The binder covers a patch of KdsC, the 3-deoxy-D-manno-octulosonate 8-phosphate phosphatase of Pseudopedobacter sp., where the start of the enzyme's chain lies beside a loop and a late helix. The patch offers greasy side chains, exposed backbone and several lysines.

Target sequence: MLDKLKDITTFIFDVDGVLTNGNILITETGEQLRQYSIKDGYAIQLALNKGYTVAIITGAKAQSVTIRLKGLGIQHIYQGASYKMPLFHDFLEKTEIKPEQIVYVGDDLPDQEIMEQVAISVCPADGAQEIKDCCSYISAFKGGEGVVRDIIEKVLKVQGNWFAEKPDADDGSIK

Starting minibinder, 81 residues: MDKKLSEYTLDEFIEIAFELAKELKSLDAFRYLVEWGFEELNKKNGNPEEDDVDEFIDEYFKENYGGLTPDELFELRLKEE

A model of the two together, with the target as the first chain:
Amino acid sequence: MLDKLKDITTFIFDVDGVLTNGNILITETGEQLRQYSIKDGYAIQLALNKGYTVAIITGAKAQSVTIRLKGLGIQHIYQGASYKMPLFHDFLEKTEIKPEQIVYVGDDLPDQEIMEQVAISVCPADGAQEIKDCCSYISAFKGGEGVVRDIIEKVLKVQGNWFAEKPDADDGSIK
Amino acid sequence: MDKKLSEYTLDEFIEIAFELAKELKSLDAFRYLVEWGFEELNKKNGNPEEDDVDEFIDEYFKENYGGLTPDELFELRLKEE
């Protein structure tokens, strides 16, 4: 794992159980609400501003998911995945990014096949045991509680990129 | 297939951290990697309190790396190439 850190340019995340804690609050009107970490959001925005690629491959399909992800500046969003491998291959083809450049964070069985192909695979502290058994790194943080920031921060620190941009006089760089 | 982060000994972790940091020409990368290795050891030991790893790192280097700090070890090994 350690020798691969220098080559990472790309982070791919699941939503439920990774960006969220895996819970859905269902309202009496049938809305499905999710809770996101602001600290994960900062880390994602910083990575994008430093030139890293960030992508999402999720079984979740909701307008609120799209609003959050686009609000962070993520351009590669695959929602409604019943099987993730074809979407992962589509991402690789369209971007020409190689698996050796990729960190993938996943928490459950639908993530396993992709996690076995990427340079670095990460499981949250509360992820499925089968994923913990096959991943490169088990984070001390739970899904929705800092796992995404944990690995972004570590990779960027090793590569010398974990620092805030000085704001432009026009608009400030990081939200 | 690939060596998991939890499967490194501290000495293996430090040696790979040096080689990576040398390639990156970055003392800061060496420091971060050494800190990460000791954080992983603390997780394995199940310590419920988060101790300051810097003092533990300094003691480990004194006992196992000739009394050198991480900075001093990095600088010395760069001169030996």

At the outset, the binder's opening loop runs along target Met1 and Ser136, its first helix covers target Leu2, Leu5 and Lys6, and its second meets target Tyr137, Lys154 and Val158. Every structure and binding change here is a model's prediction, not a measurement. Each variant is made from the best design so far, the parent, and all mutations are in the binder.

## Variant 1: Three leucines and a lysine

For leucine in place of Lys3, isoleucine in place of Leu5, glutamine in place of Leu20 and serine in place of Leu24, predicted affinity is sharply down. No reliable complex emerges. The parent's Leu20 and Leu24 together cover target Leu5, Lys6 and Val158, a surface that polar replacements may suit poorly.

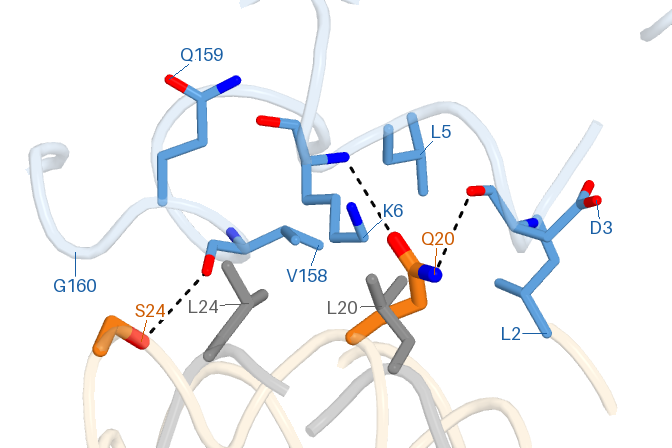
Glutamine and serine in place of Leu20 and Leu24 near target Leu5, Lys6 and Val158, with old side chains gray, new ones orange and target residues blue. Only one of the repeated predictions is pictured each time, with dashes for its possible hydrogen bonds; some don't hold up in repeat predictions, and the text doesn't count them.

## Variant 2: Charged positions

With glutamate in place of Asp2, alanine in place of Lys4 and arginine in place of Glu39, predicted binding weakens. Glu2 keeps the salt bridge to target Lys4. Ala4 touches target Ser136 but cannot supply lysine's hydrogen bond to the target Asp133 backbone, and the charge reversal at 39 removes a salt bridge to target Lys154.

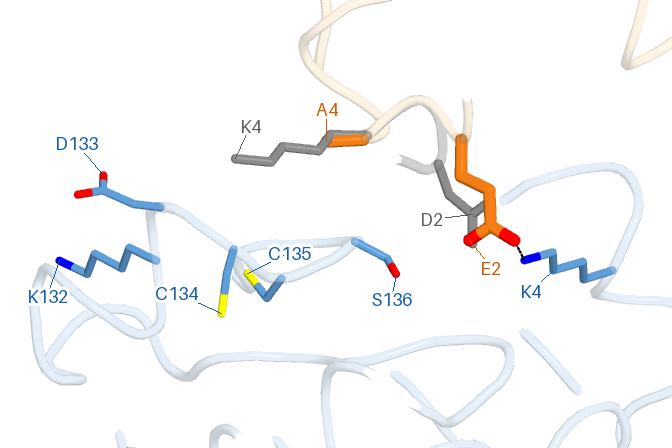
Alanine and glutamate in place of binder Lys4 and Asp2, near target Lys4, Asp133 and Ser136.

## Variant 3: Moving aromatic rings

What phenylalanine in place of Lys4, serine in place of Phe13, glutamine in place of Glu23 and tryptophan in place of Ala29 produce is much weaker predicted binding. The binder's placement becomes uncertain. Serine may uncover target Leu2, while tryptophan may crowd target Val158, where alanine fits.

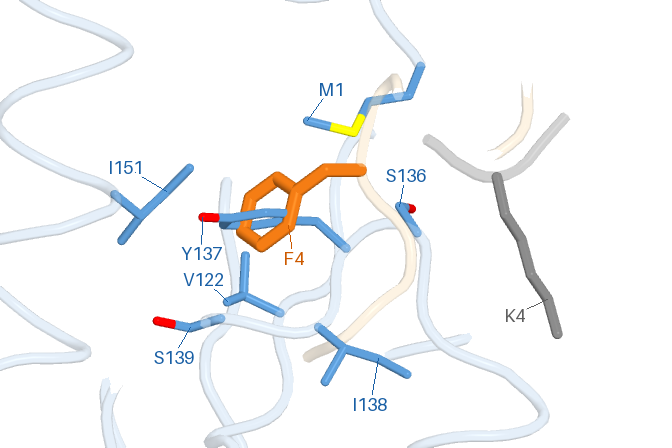
Phenylalanine in place of binder Lys4, overlaid on the parent's pose near target Ser136, Tyr137 and Ile138.

## Variant 4: Along both helices

Alanine in place of both Leu20 and Leu24, glycine in place of Ala29 and glutamine in place of Glu39 are predicted to make a far looser binder than the parent. The model finds no convincing fit, plausibly because the mutations strip carbon from around target Lys6 and Val158 and neutralize the partner of target Lys154.

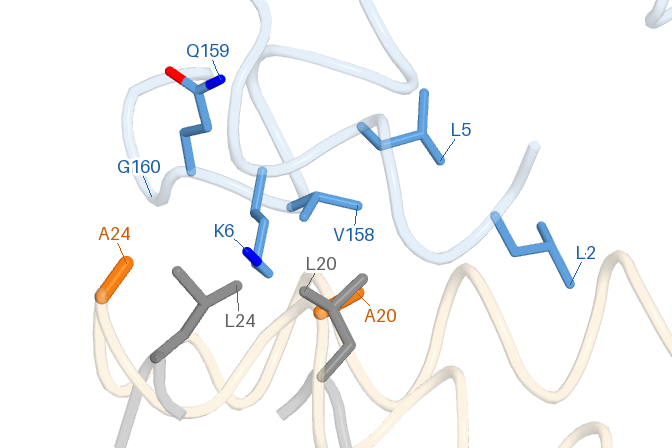
Alanines in place of Leu20 and Leu24, near target Leu5, Lys6 and Val158.

## Variant 5: Around the target's first residues

Phenylalanine in place of both Asp2 and Trp36, arginine in place of Tyr8 and aspartate in place of Glu23 seem strongly unfavorable to modelled binding. The new contacts are unreliable. In the parent, Trp36 spans target Met1, Leu5, Tyr137 and Lys154, a reach the smaller ring may lack.

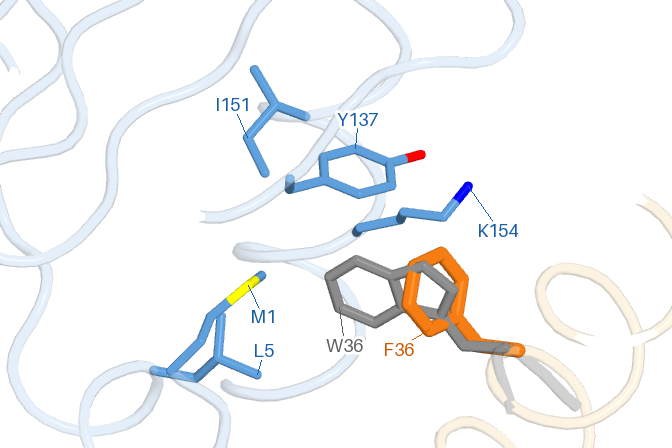
Phenylalanine in place of Trp36, overlaid on the parent's pose near target Met1, Tyr137 and Lys154.

## Variant 6: Proline, acid and ring

The predicted effect of proline in place of Lys4, aspartate in place of Leu24 and phenylalanine in place of Leu33 is greatly reduced engagement. Phe33 reaches target Lys157 and Val158, but the binder shifts. Pro4 has no lasting contact, and Asp24 gives up target Lys6 and Val158, perhaps because a carboxylate is costly to bury.

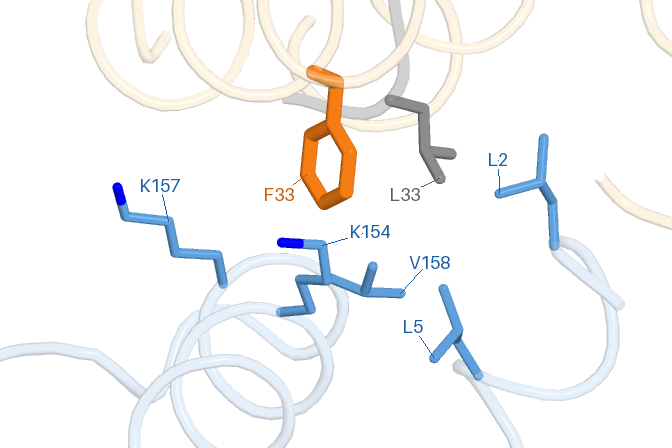
Phenylalanine in place of Leu33, near target Lys157 and Val158.

## Variant 7: Leucines and alanines

For leucine in place of Lys3 and alanine in place of both Leu5 and Leu20, computed affinity falls steeply. No dependable arrangement appears. Binder Leu5 normally nestles against target Met1, Leu2 and Tyr137, and alanine probably leaves gaps both there and at position 20.

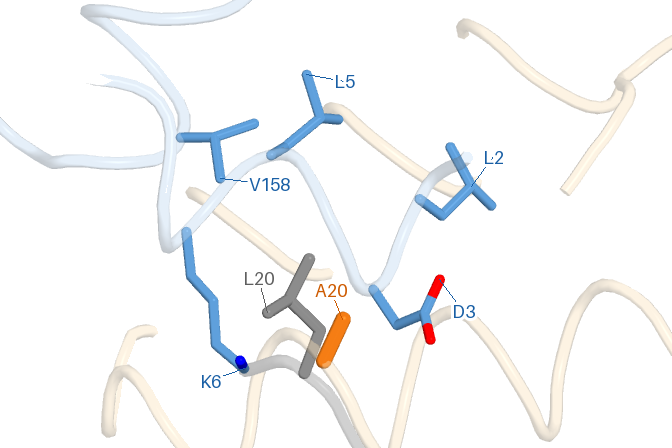
Alanine in place of Leu20, near target Leu2, Leu5 and Lys6.

## Variant 8: Two methionines

With isoleucine in place of Asp2, methionine in place of both Lys4 and Leu20, and threonine in place of Lys43, modelled binding weakens. Met20 spreads onto target Leu2 and Asp3, and binder Glu23 pairs with target Lys6. That apparently cannot offset losing salt bridges to target Lys4 and Lys154 and hydrogen bonds to the target backbone at Met1, Asp133 and Ile138.

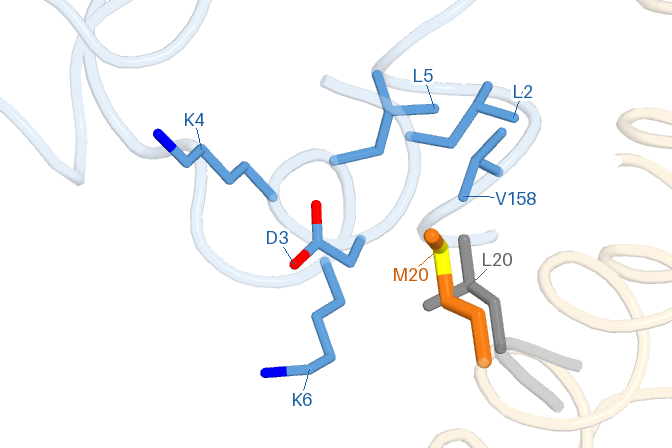
Methionine in place of Leu20, near target Leu2, Asp3, Leu5 and Lys6.

## Variant 9: Four packing positions

What asparagine in place of Leu5, methionine in place of Phe13, isoleucine in place of Leu24 and aspartate in place of Tyr32 yield is far weaker predicted binding. The complex is poorly defined. Asparagine may be too polar beside target Met1 and Leu2, and aspartate lacks the ring that lies along target Lys157.

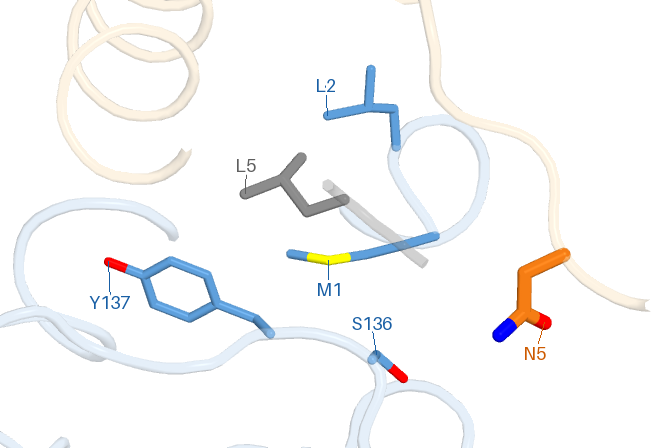
Asparagine in place of binder Leu5, overlaid on the parent's pose near target Met1, Leu2 and Tyr137.

## Variant 10: Neighbors in the loop

Phenylalanine in place of Leu5, glutamine in place of Ser6 and glutamate in place of Ile16 are predicted to make a tighter binder, which becomes the parent. Phe5 keeps the backbone hydrogen bond to target Ser136 and rests against target Met1 and Tyr137. Where serine has no steady partner, Gln6 touches target Ile138 and bonds to its backbone. Glu16 still meets target Leu2.

Binder Glu40 gains a hydrogen bond to target Tyr137, while binder Glu39 and Lys43 lose their links to target Lys154 and Ile138. Glutamine's longer reach is a plausible contributor, but the three mutations share the credit.

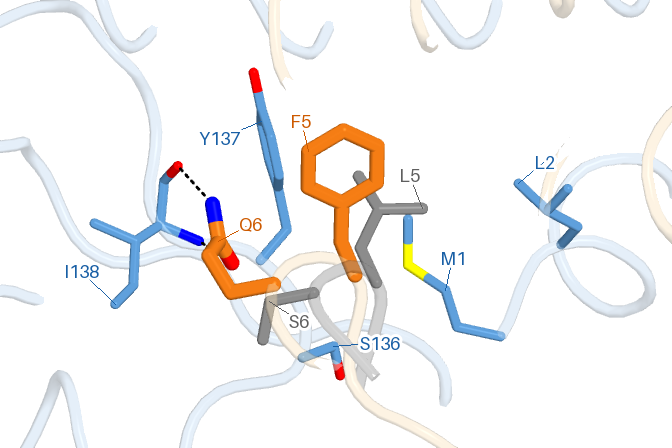
Phenylalanine and glutamine in place of binder Leu5 and Ser6, near target Met1, Tyr137 and Ile138.

## Variant 11: Three aromatics and a lysine

Arginine in place of Lys4, histidine in place of Tyr8, proline in place of Tyr32 and phenylalanine in place of Trp36 seem very unfavorable to computed binding. The model cannot place the binder securely. Proline may distort the second helix, besides removing a ring that covers target Lys154, Lys157 and Val158.

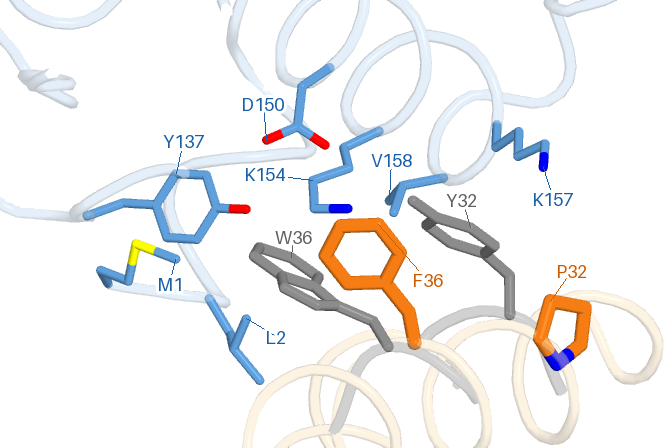
Phenylalanine and proline in place of Trp36 and Tyr32, overlaid on the parent's pose near target Tyr137, Lys154 and Lys157.

## Variant 12: Loop and first helix

The modelled effect of asparagine in place of Asp2, phenylalanine in place of Gln6 and methionine in place of Leu20 is reduced engagement. Asn2 touches target Lys4 without a salt bridge, and Phe6 lies against target Tyr137 and Ile138 without glutamine's hydrogen bond. Met20 again broadens its contacts, suggesting that extra packing does not repay these polar losses.

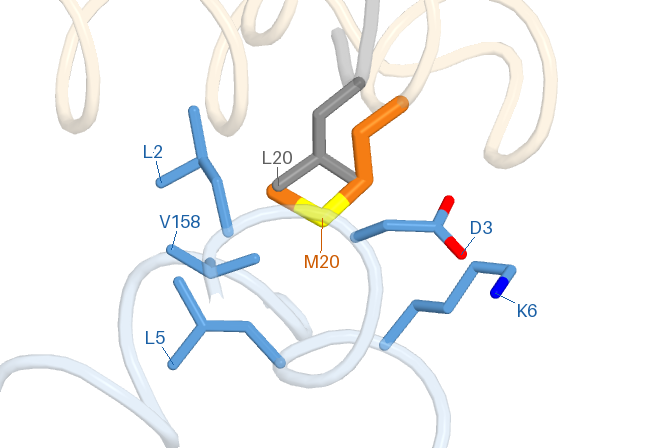
Methionine in place of Leu20, near target Asp3, Leu5, Lys6 and Val158.

## Variant 13: Trading leucine and phenylalanine

For leucine in place of Phe5, phenylalanine in place of Leu20 and aspartate in place of Glu23, predicted affinity drops sharply. Binder Leu5 keeps phenylalanine's partners, though the neighboring loop loses some contacts. Phe20 trades target Leu2 for Val158, and the shorter Asp23 only grazes target Lys6. These modest changes do not fully explain so large a drop.

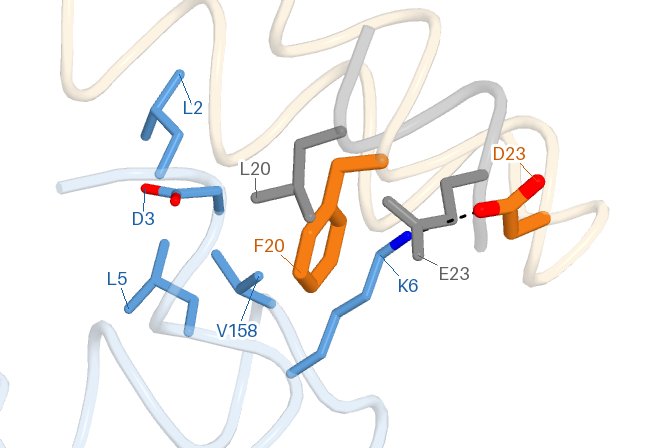
Phenylalanine and aspartate in place of Leu20 and Glu23, near target Leu2, Lys6 and Val158.

## Variant 14: Adding positive charge

With glutamine in place of Asp2, leucine in place of Gln6, lysine in place of Ala17 and arginine in place of Glu40, predicted binding weakens greatly. No trustworthy complex results. The mutations remove the acidic partners of target Lys4 and Lys154, and added positive charge may suit this lysine-rich surface poorly.

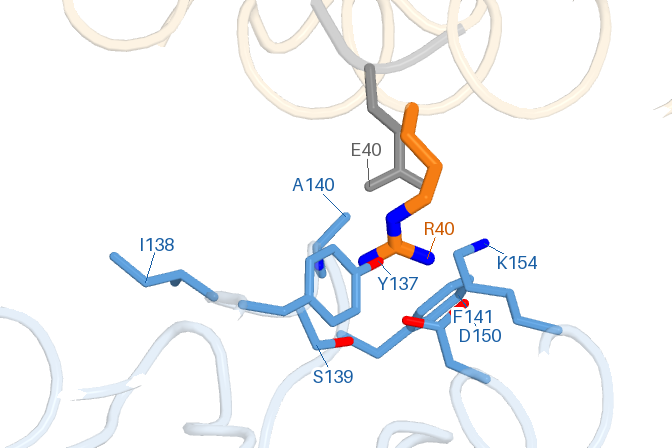
Arginine in place of Glu40, overlaid on the parent's pose near target Tyr137, Asp150 and Lys154.

## Variant 15: A run of loop residues

What glutamine in place of Lys3, methionine in place of both Lys4 and Phe13, and glycine in place of Phe5 produce is much weaker modelled binding. The binder moves, its positions 3 to 5 lose steady contact, and its Gln6 releases target Ile138. Flexible, ringless glycine may leave the loop unanchored.

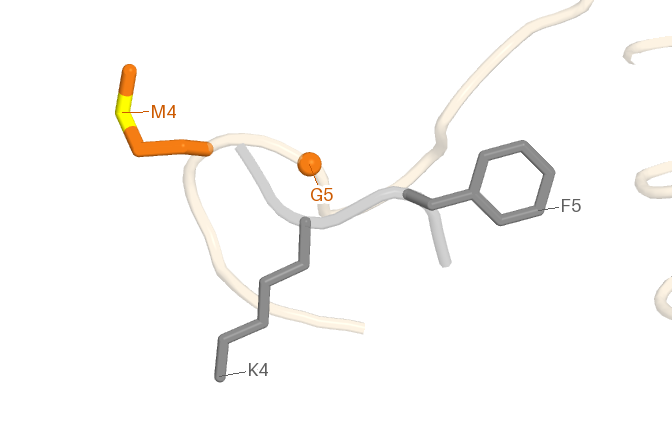
Methionine and glycine in place of binder Lys4 and Phe5, with the parent overlaid on the variant's pose.

## Variant 16: Redistributing bulk

Asparagine in place of Lys4, alanine in place of Glu16, tryptophan in place of Leu33 and glutamine in place of Glu40 are expected to make a far looser binder. Its position is unresolved. Tryptophan may overfill leucine's space against target Leu2 and Val158, while alanine may offer that Leu2 too little cover.

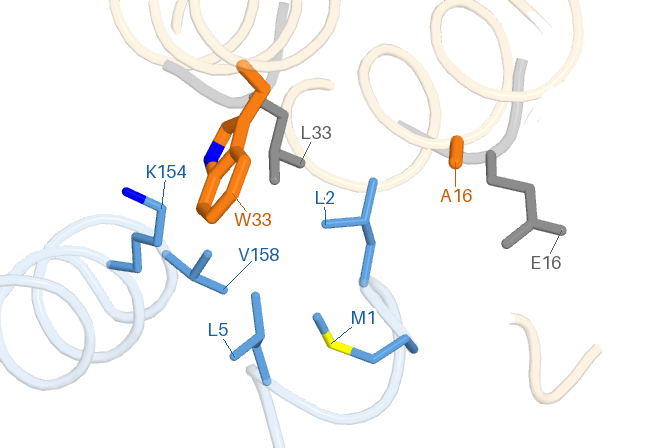
Tryptophan and alanine in place of Leu33 and Glu16, near target Leu2, Leu5 and Val158.

## Variant 17: Near both ends of the binder

Glutamate in place of Asp2, arginine in place of Lys4, valine in place of Glu40 and tyrosine in place of Leu73 seem favorable to predicted binding, and all are kept. Glu2 exchanges the salt bridge to target Lys4 for a hydrogen bond to the target Met1 backbone. Arg4, with its forked hydrogen-bond donor, engages the backbone of target Lys132 as well as Asp133.

Val40 rests on target Tyr137, giving up glutamate's polar links but perhaps relieving repulsion from target Asp150. Tyr73 makes no lasting target contact, and no mutation's contribution is isolated.

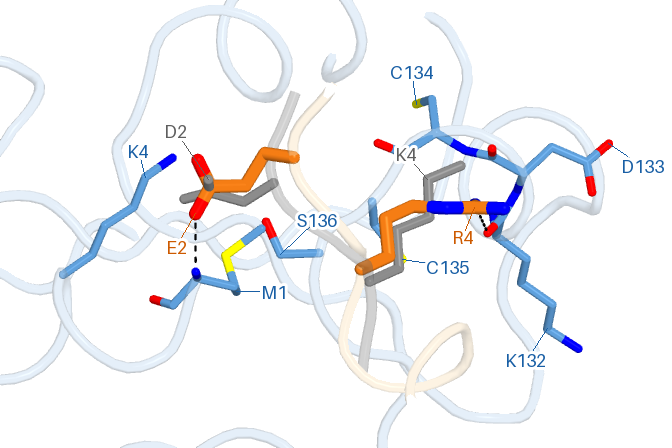
Arginine and glutamate in place of binder Lys4 and Asp2, near target Met1, Lys132 and Asp133.

## What this surface asks for

Variant 17, which also carries the mutations of variant 10, is the best design, predicted to bind far better than the start.

Final sequence: MEKRFQEYTLDEFIEEAFELAKELKSLDAFRYLVEWGFEVLNKKNGNPEEDDVDEFIDEYFKENYGGLTPDEYFELRLKEE

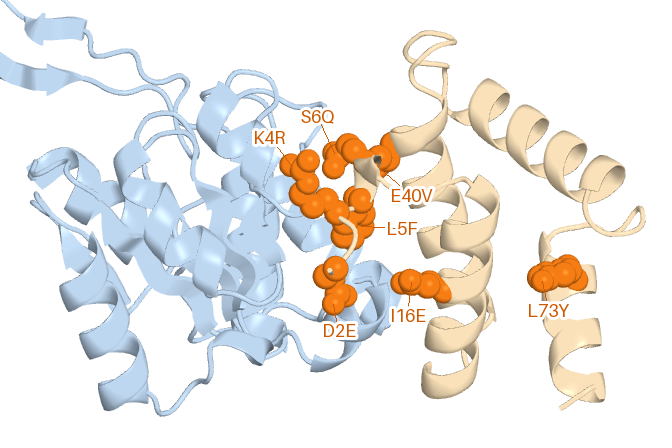
The final complex, with the target pale blue, the binder pale orange and side chains that differ from the start as orange spheres.

The predictions favor an opening loop that grips the target's backbone. Long polar side chains at binder positions 2, 4 and 6 bond to target Met1, Lys132, Asp133 and Ile138, around a large hydrophobic residue at 5 that covers target Met1, Leu2 and Tyr137.

On the helices, they favor well-fitted nonpolar contact: binder Phe13 and Leu20 over the target's first helix, small Ala29 and medium Leu33 at target Val158, Tyr32 along target Lys157, and broad Trp36 with compact Val40 at target Tyr137. Binder Glu39 pairs with target Lys154, though variant 10 improves without that bridge.

The predictions disfavor variants with small or polar residues at binder positions 5, 20 and 24, bulkier rings at 29 or 33, a smaller ring at 36, proline at 32, or arginine at 39 or 40. Because the mutations always come in groups, these are patterns to test one residue at a time.